The target was the RNA polymerase sigma-70 region 2 domain-containing protein from Roseburia, possibly a single domain of it.

Target sequence: MDKHEFEQFVTEHGKDILRFCRMNAGSTERGNELYQDTMVKLLEKQKKLDAAQNIKSYAMQTAILLWKARKIRRRNRHF

Starting nanobody, numbered sequentially along its chain: QVQLVESGGGLVQAGGSLRLSCAASGFTGFVLGGGWYRQAPGKEREFVAAIDWGIDVPYYADSVKGRFTISRDNAKNTVYLQMNSLKPEDTAVYYCAVRVYDSDGGPTAKDYWGQGTQVTVSS

Predicted starting complex, target first:
Amino acid sequence: MDKHEFEQFVTEHGKDILRFCRMNAGSTERGNELYQDTMVKLLEKQKKLDAAQNIKSYAMQTAILLWKARKIRRRNRHF
Amino acid sequence: QVQLVESGGGLVQAGGSLRLSCAASGFTGFVLGGGWYRQAPGKEREFVAAIDWGIDVPYYADSVKGRFTISRDNAKNTVYLQMNSLKPEDTAVYYCAVRVYDSDGGPTAKDYWGQGTQVTVSS
């Protein structure tokens, strides 16, 4: 997935993924942090992302996995 | 090398407005988010506003809600802070921070900070 394709994906689905992250994290602040971590992970795992048949579902699954691991790692709380 | 260019600070009377800009360059990849922090003399740096890249979902510190508006321009890799209804307590050095995924710099994102711009609000 190139830069333009990633920007298009975020424009089309980013708000849904953010909403999902906020629901799973239980607060706006923690949900925003989870969303950011999810987007970074998608960029790091581009080969898996490119192979996924449903990129939005893959992103949400990634967010769930990151949330379960979150209490071991601290992230930028603001964005 | 990632570079941040901040502009738009200065002196303004209470009730006035200023618009801060922070332009990021010198990378291959994406700006993933941006925000503004401020530090008044003798105080800890505090959060002001942040916005995510690719969606226009901002969030704000309670002290600036309704008066400040954060926005972005993805084509210019720039984050803006529109500051309206300024109060003397808004006087501080304002720092831009951006999170950049630099595809040439490894598989991680990093936070970069501007040098700060002074905002002074007189009564």

All structures and outcomes described here were computed, and none was measured in an experiment.

## Mutant 1

G34F, in the nanobody's CDR1, improved predicted binding and became the baseline. Like the glycine, the new ring only grazed target F79. Elsewhere, binder Y101 gained contact with target V40 and E44, while links to target K3 and D37 and binder L32's contact with target L43 were lost. These mixed changes did not clearly explain the gain.

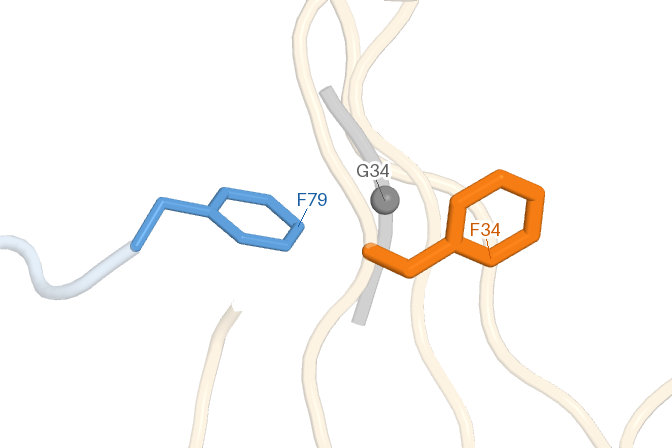
G34F beside target F79, with the old side chain in gray, the new one in orange and target residues in blue. Dashes in these pictures mark polar contacts in a single prediction; the text follows the consensus of the predictions, so the two can differ.

## Mutant 2

Y59N in CDR2 and P107L in CDR3 together ranked worse and were dropped. Binder Y59 had rested against target T28 and N32, whereas P107 had only brushed target V40 and E44. The mutant could not be placed reliably, leaving the cause unresolved.

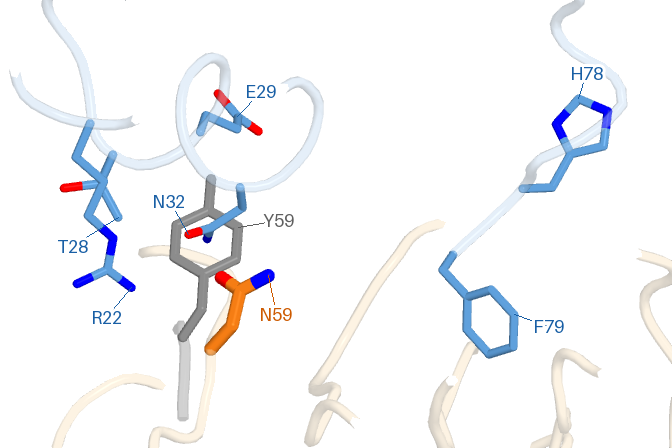
Y59N with target R22, T28, N32 and H78.

## Mutant 3

With F30Y and V31I in CDR1, the modelled interface improved, and both were kept. Binder Y30 retained the phenylalanine's contacts with target F6, E7 and L43, added K3, and hydrogen-bonded to Q46. Position 31 made no lasting contact in either form, so the new hydroxyl was the likelier contributor.

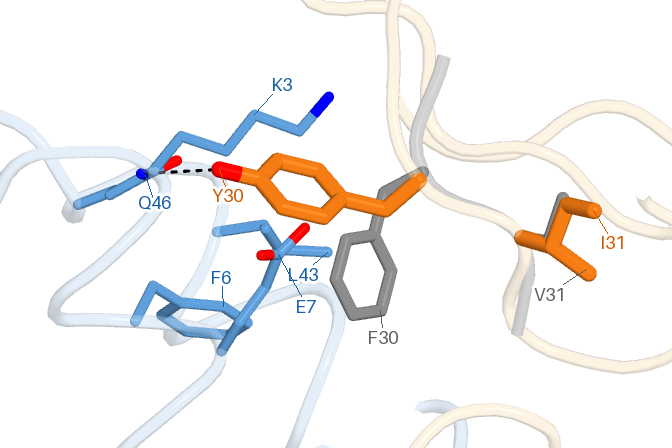
F30Y and V31I with target K3, F6, E7, L43 and Q46.

## Mutant 4

The combination of Y30K, G33A, G54I and I55V was computed to be strongly unfavorable and was discarded. No dependable pose emerged. Removing the ring at binder position 30 and shortening I55, which had lain against target V10, G14, K15, L18 and Y35, could each have cost nonpolar contact.

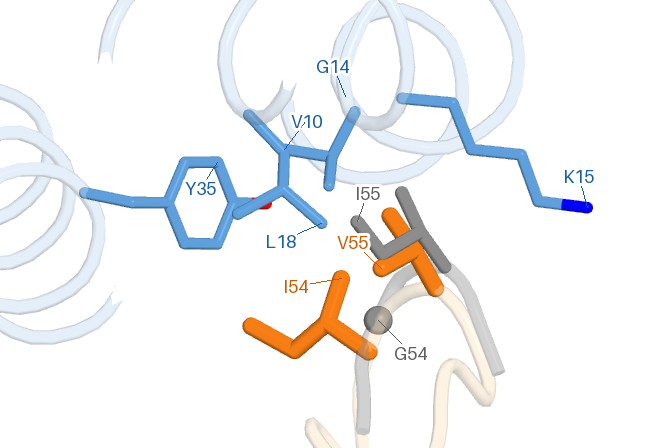
I55V and G54I with target V10, G14, K15, L18 and Y35.

## Mutant 5

G29D and Y101F were expected to hurt, so the baseline stood. Binder F101 kept the tyrosine's contacts with target L43 and E44 and also reached V40. D29, like the glycine, merely skimmed target K3, forming no salt bridge. The contacts offered no clear reason for the decline.

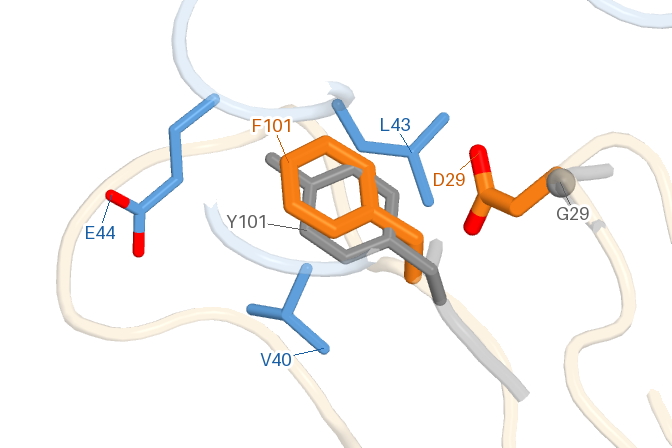
Y101F and G29D with target V40, L43 and E44.

## Mutant 6

G33L and S103L ranked better and entered the baseline. In CDR1, leucine settled against target Q36, which the glycine had scarcely reached. In CDR3, L103 made glancing contact with target K3 and Q46, where serine had made none consistently. Added packing plausibly helped, although neither swap was tried alone.

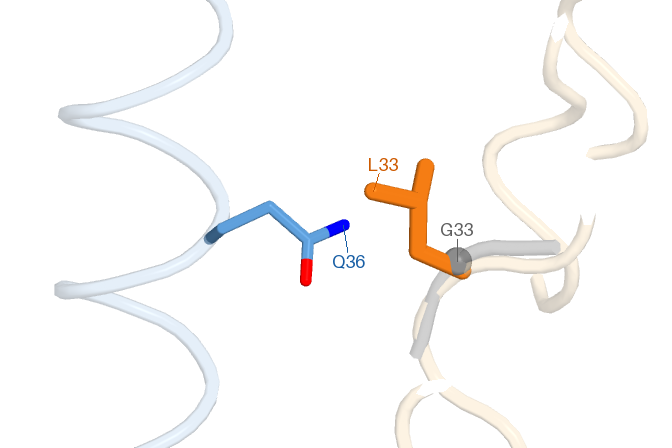
G33L next to target Q36.

## Mutant 7

Predicted binding fell sharply with Y30L, D52W, G54R and Y59N, and none was retained. New interactions did form: binder R54 made a salt bridge with target E7, while N59 hydrogen-bonded to target R22 and N32, and R99 to target Q36.

However, binder L30 lost target L43 and Q46. W52 lay against target N32, Y35 and Q36 but lacked the aspartate's hydrogen bond to Q36, and binder L32's backbone bond to that glutamine also disappeared. The losses apparently outweighed the gains.

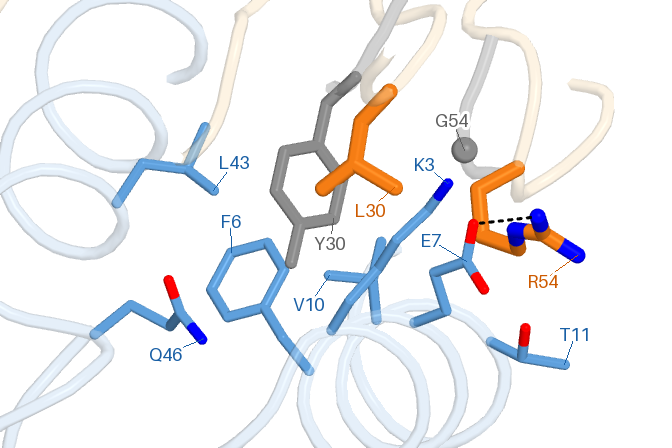
Y30L and G54R with target K3, F6, E7, V10, L43 and Q46.

## Mutant 8

Y59Q, Y101F, G106N and T108R were jointly computed to be favorable and were carried forward. Binder Q59 stayed against target N32 and added a hydrogen bond, a natural pairing of two amides. F101 covered target V40, L43 and E44 as tyrosine had, and binder A109 gained contact with V40. Positions 106 and 108 remained without stable contacts. No single swap could be credited.

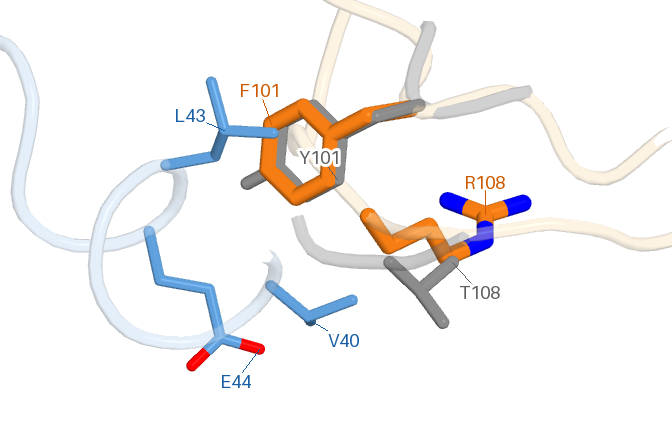
Y101F and T108R with target V40, L43 and E44.

## Mutant 9

When F101Y and R108T reversed part of that step, the modelled interface deteriorated, and the baseline was kept. Binder Y101 held target L43 and E44 but lost V40, while position 108 still had no steady partner. Phenylalanine may suit this partly nonpolar patch better, though tyrosine had reached V40 in earlier designs and R108 could have acted indirectly.

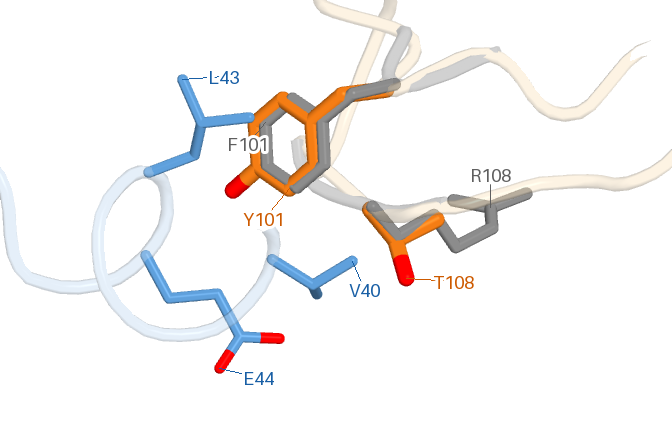
F101Y and R108T with target V40, L43 and E44.

## Mutant 10

Y30N, L32W, I55E and F101G ranked far worse and were rejected. Although no trustworthy pose was obtained, the old contacts suggested several liabilities. Binder positions 30 and 101 lost their rings beside target L43, position 32 became much bulkier, and position 55 gained a charge facing target V10 and L18.

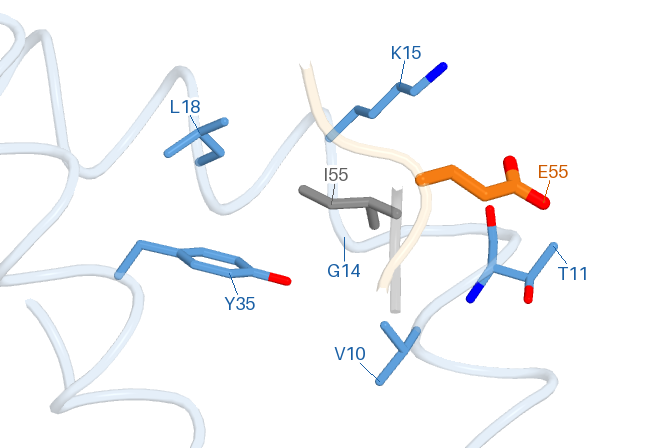
I55E, laid onto the earlier design's pose, with target V10, G14, K15, L18 and Y35.

## Mutant 11

Q59Y with D111T left predicted binding essentially unchanged, and the baseline stayed. Binder Y59 still touched target N32 but without the hydrogen bond, while T111 in CDR3 made a new contact with target F79. Either both changes mattered little or they offset each other.

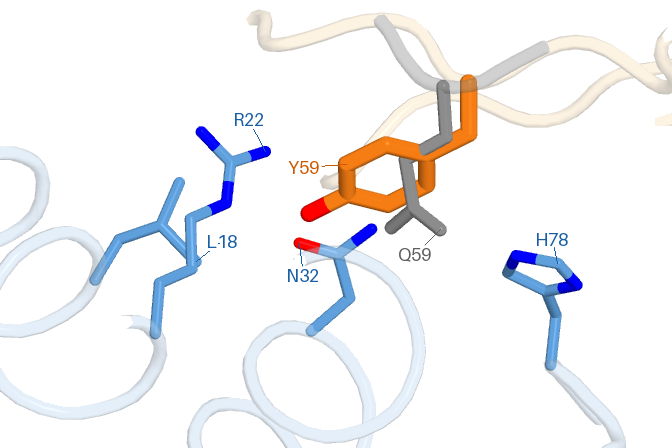
Q59Y with target L18, R22, N32 and H78.

## Mutant 12

L32V alone was expected to hurt greatly and was not adopted. Binder L32 had leaned on target L43 and hydrogen-bonded through its backbone to target Q36; valine only grazed both. Being shorter and branched near the main chain, it probably disturbed the loop's fit, which would explain how a side-chain swap could cost a backbone bond.

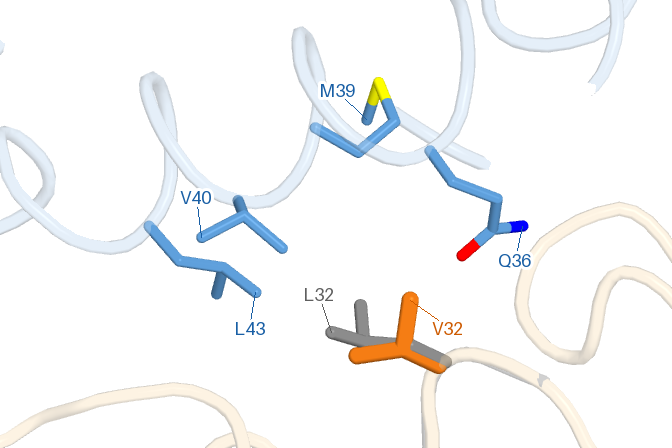
L32V with target Q36, M39, V40 and L43.

## Mutant 13

Y30F and Q59Y greatly reduced predicted binding and were set aside. Binder F30 kept target K3, F6 and L43 but lost E7 and Q46, and Y59 again lacked the hydrogen bond to target N32. Because Q59Y had been tolerated alongside D111T, the missing hydroxyl at position 30 was the more probable cause, in agreement with mutant 3.

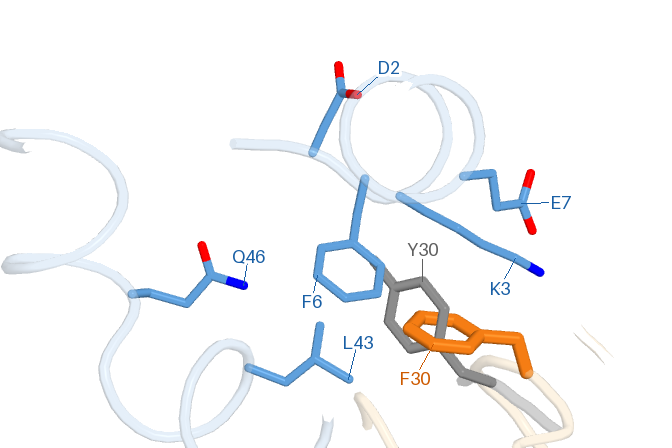
Y30F with target K3, F6, E7, L43 and Q46.

## Mutant 14

G29R, G54M, I55S and F101N ranked far below the baseline, which was retained. The model found no convincing placement. Smaller polar residues at binder positions 55 and 101 presumably covered the nonpolar surfaces around target L18 and L43 poorly. R29 may also have disturbed the glycine's backbone hydrogen bond to target K3.

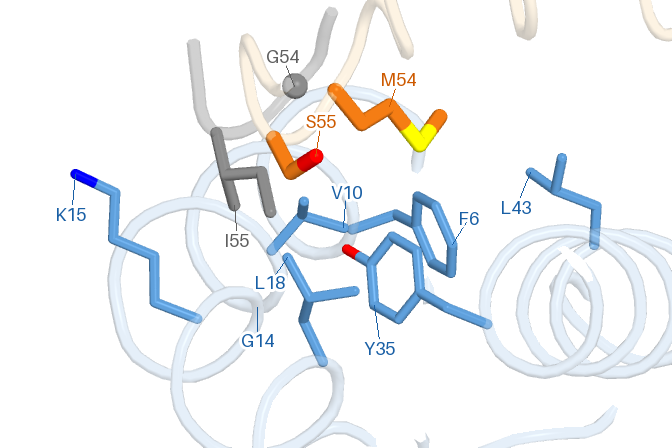
I55S and G54M with target V10, G14, K15, L18 and Y35.

## Mutant 15

With G54S and I55L in CDR2, the modelled interface deteriorated markedly, and neither was kept. Binder L55 met the same target residues as isoleucine, and S54 rested on target V10. Yet binder V57 lost target K15 and L18, and Y30 lost target E7. Altered branching at position 55 or lost glycine flexibility at 54 may have shifted the fit.

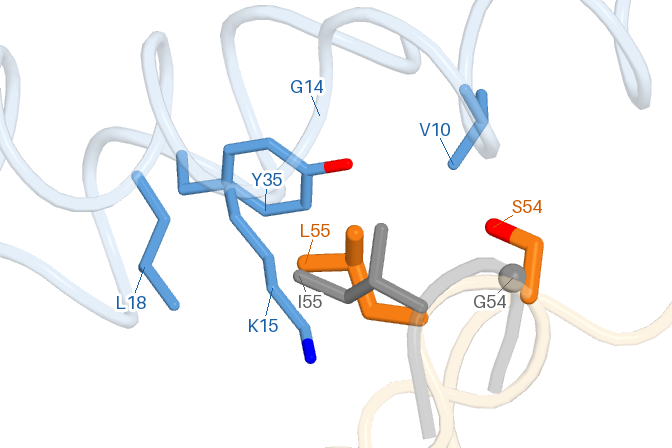
I55L and G54S with target V10, G14, K15, L18 and Y35.

## Mutant 16

G29R and F101L proved highly unfavorable in the computation, leaving the baseline in place. Binder R29 lost the backbone hydrogen bond to target K3 and brought a like charge near that lysine. L101 retained target L43 but not V40 or E44, suggesting that leucine could not span the ring's footprint. Binder Y30 also lost target L43 and its bond to Q46.

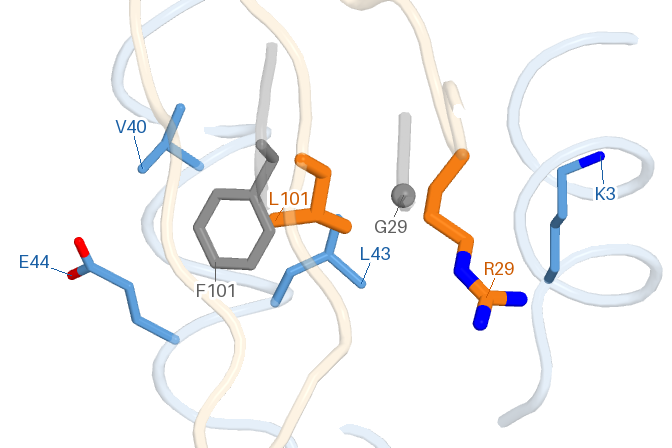
F101L and G29R with target K3, V40, L43 and E44.

## Mutant 17

L32Y and L33I ranked much worse and were abandoned. Both binder leucines had engaged target Q36, and L32 had also touched target L43. Without a reliable pose, crowding by tyrosine or altered branching at position 33 remained conjecture.

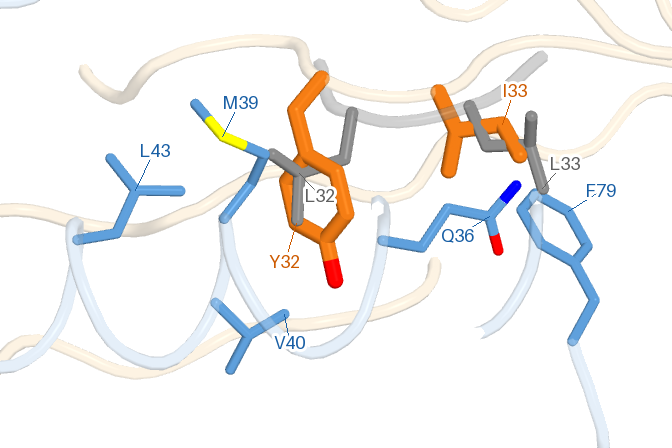
L32Y and L33I with target Q36, M39, V40 and L43.

## What the predictions favor

Mutant 8 was the best design overall, ranking far above the start with a confidently predicted interface. It carried F30Y, V31I, G33L, G34F, Y59Q, Y101F, G106N, T108R and S103L.

Final sequence: QVQLVESGGGLVQAGGSLRLSCAASGFTGYILLFGWYRQAPGKEREFVAAIDWGIDVPQYADSVKGRFTISRDNAKNTVYLQMNSLKPEDTAVYYCAVRVFDLDGNPRAKDYWGQGTQVTVSS

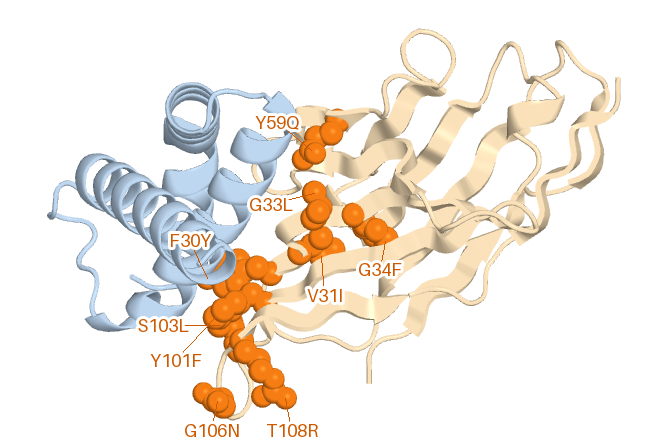
The final complex, with the target in pale blue, the binder in pale orange and side chains differing from the start as orange spheres.

On this helical surface, the predictions favored nonpolar packing supported by hydrogen bonds. Around target L43, they favored tyrosine at binder position 30 to bond with target Q46, leucine at 32, and an aromatic ring at 101, probably phenylalanine, to span target V40 and E44. Target Q36 was held by binder D52, L33 and the backbone of L32. The patch formed by target V10, G14, K15, L18 and Y35 suited binder I55, with V57 alongside. Binder Q59 paired with target N32, although tyrosine appeared tolerable there.

The predictions argued against shortening binder L32, removing the hydroxyl or ring of Y30, or giving up the ring at 101. Every mutant that replaced binder G29, G54 or I55 also ranked worse, though always with other swaps present. Even a new salt bridge did not appear to compensate for disturbing the central packing and hydrogen bonds.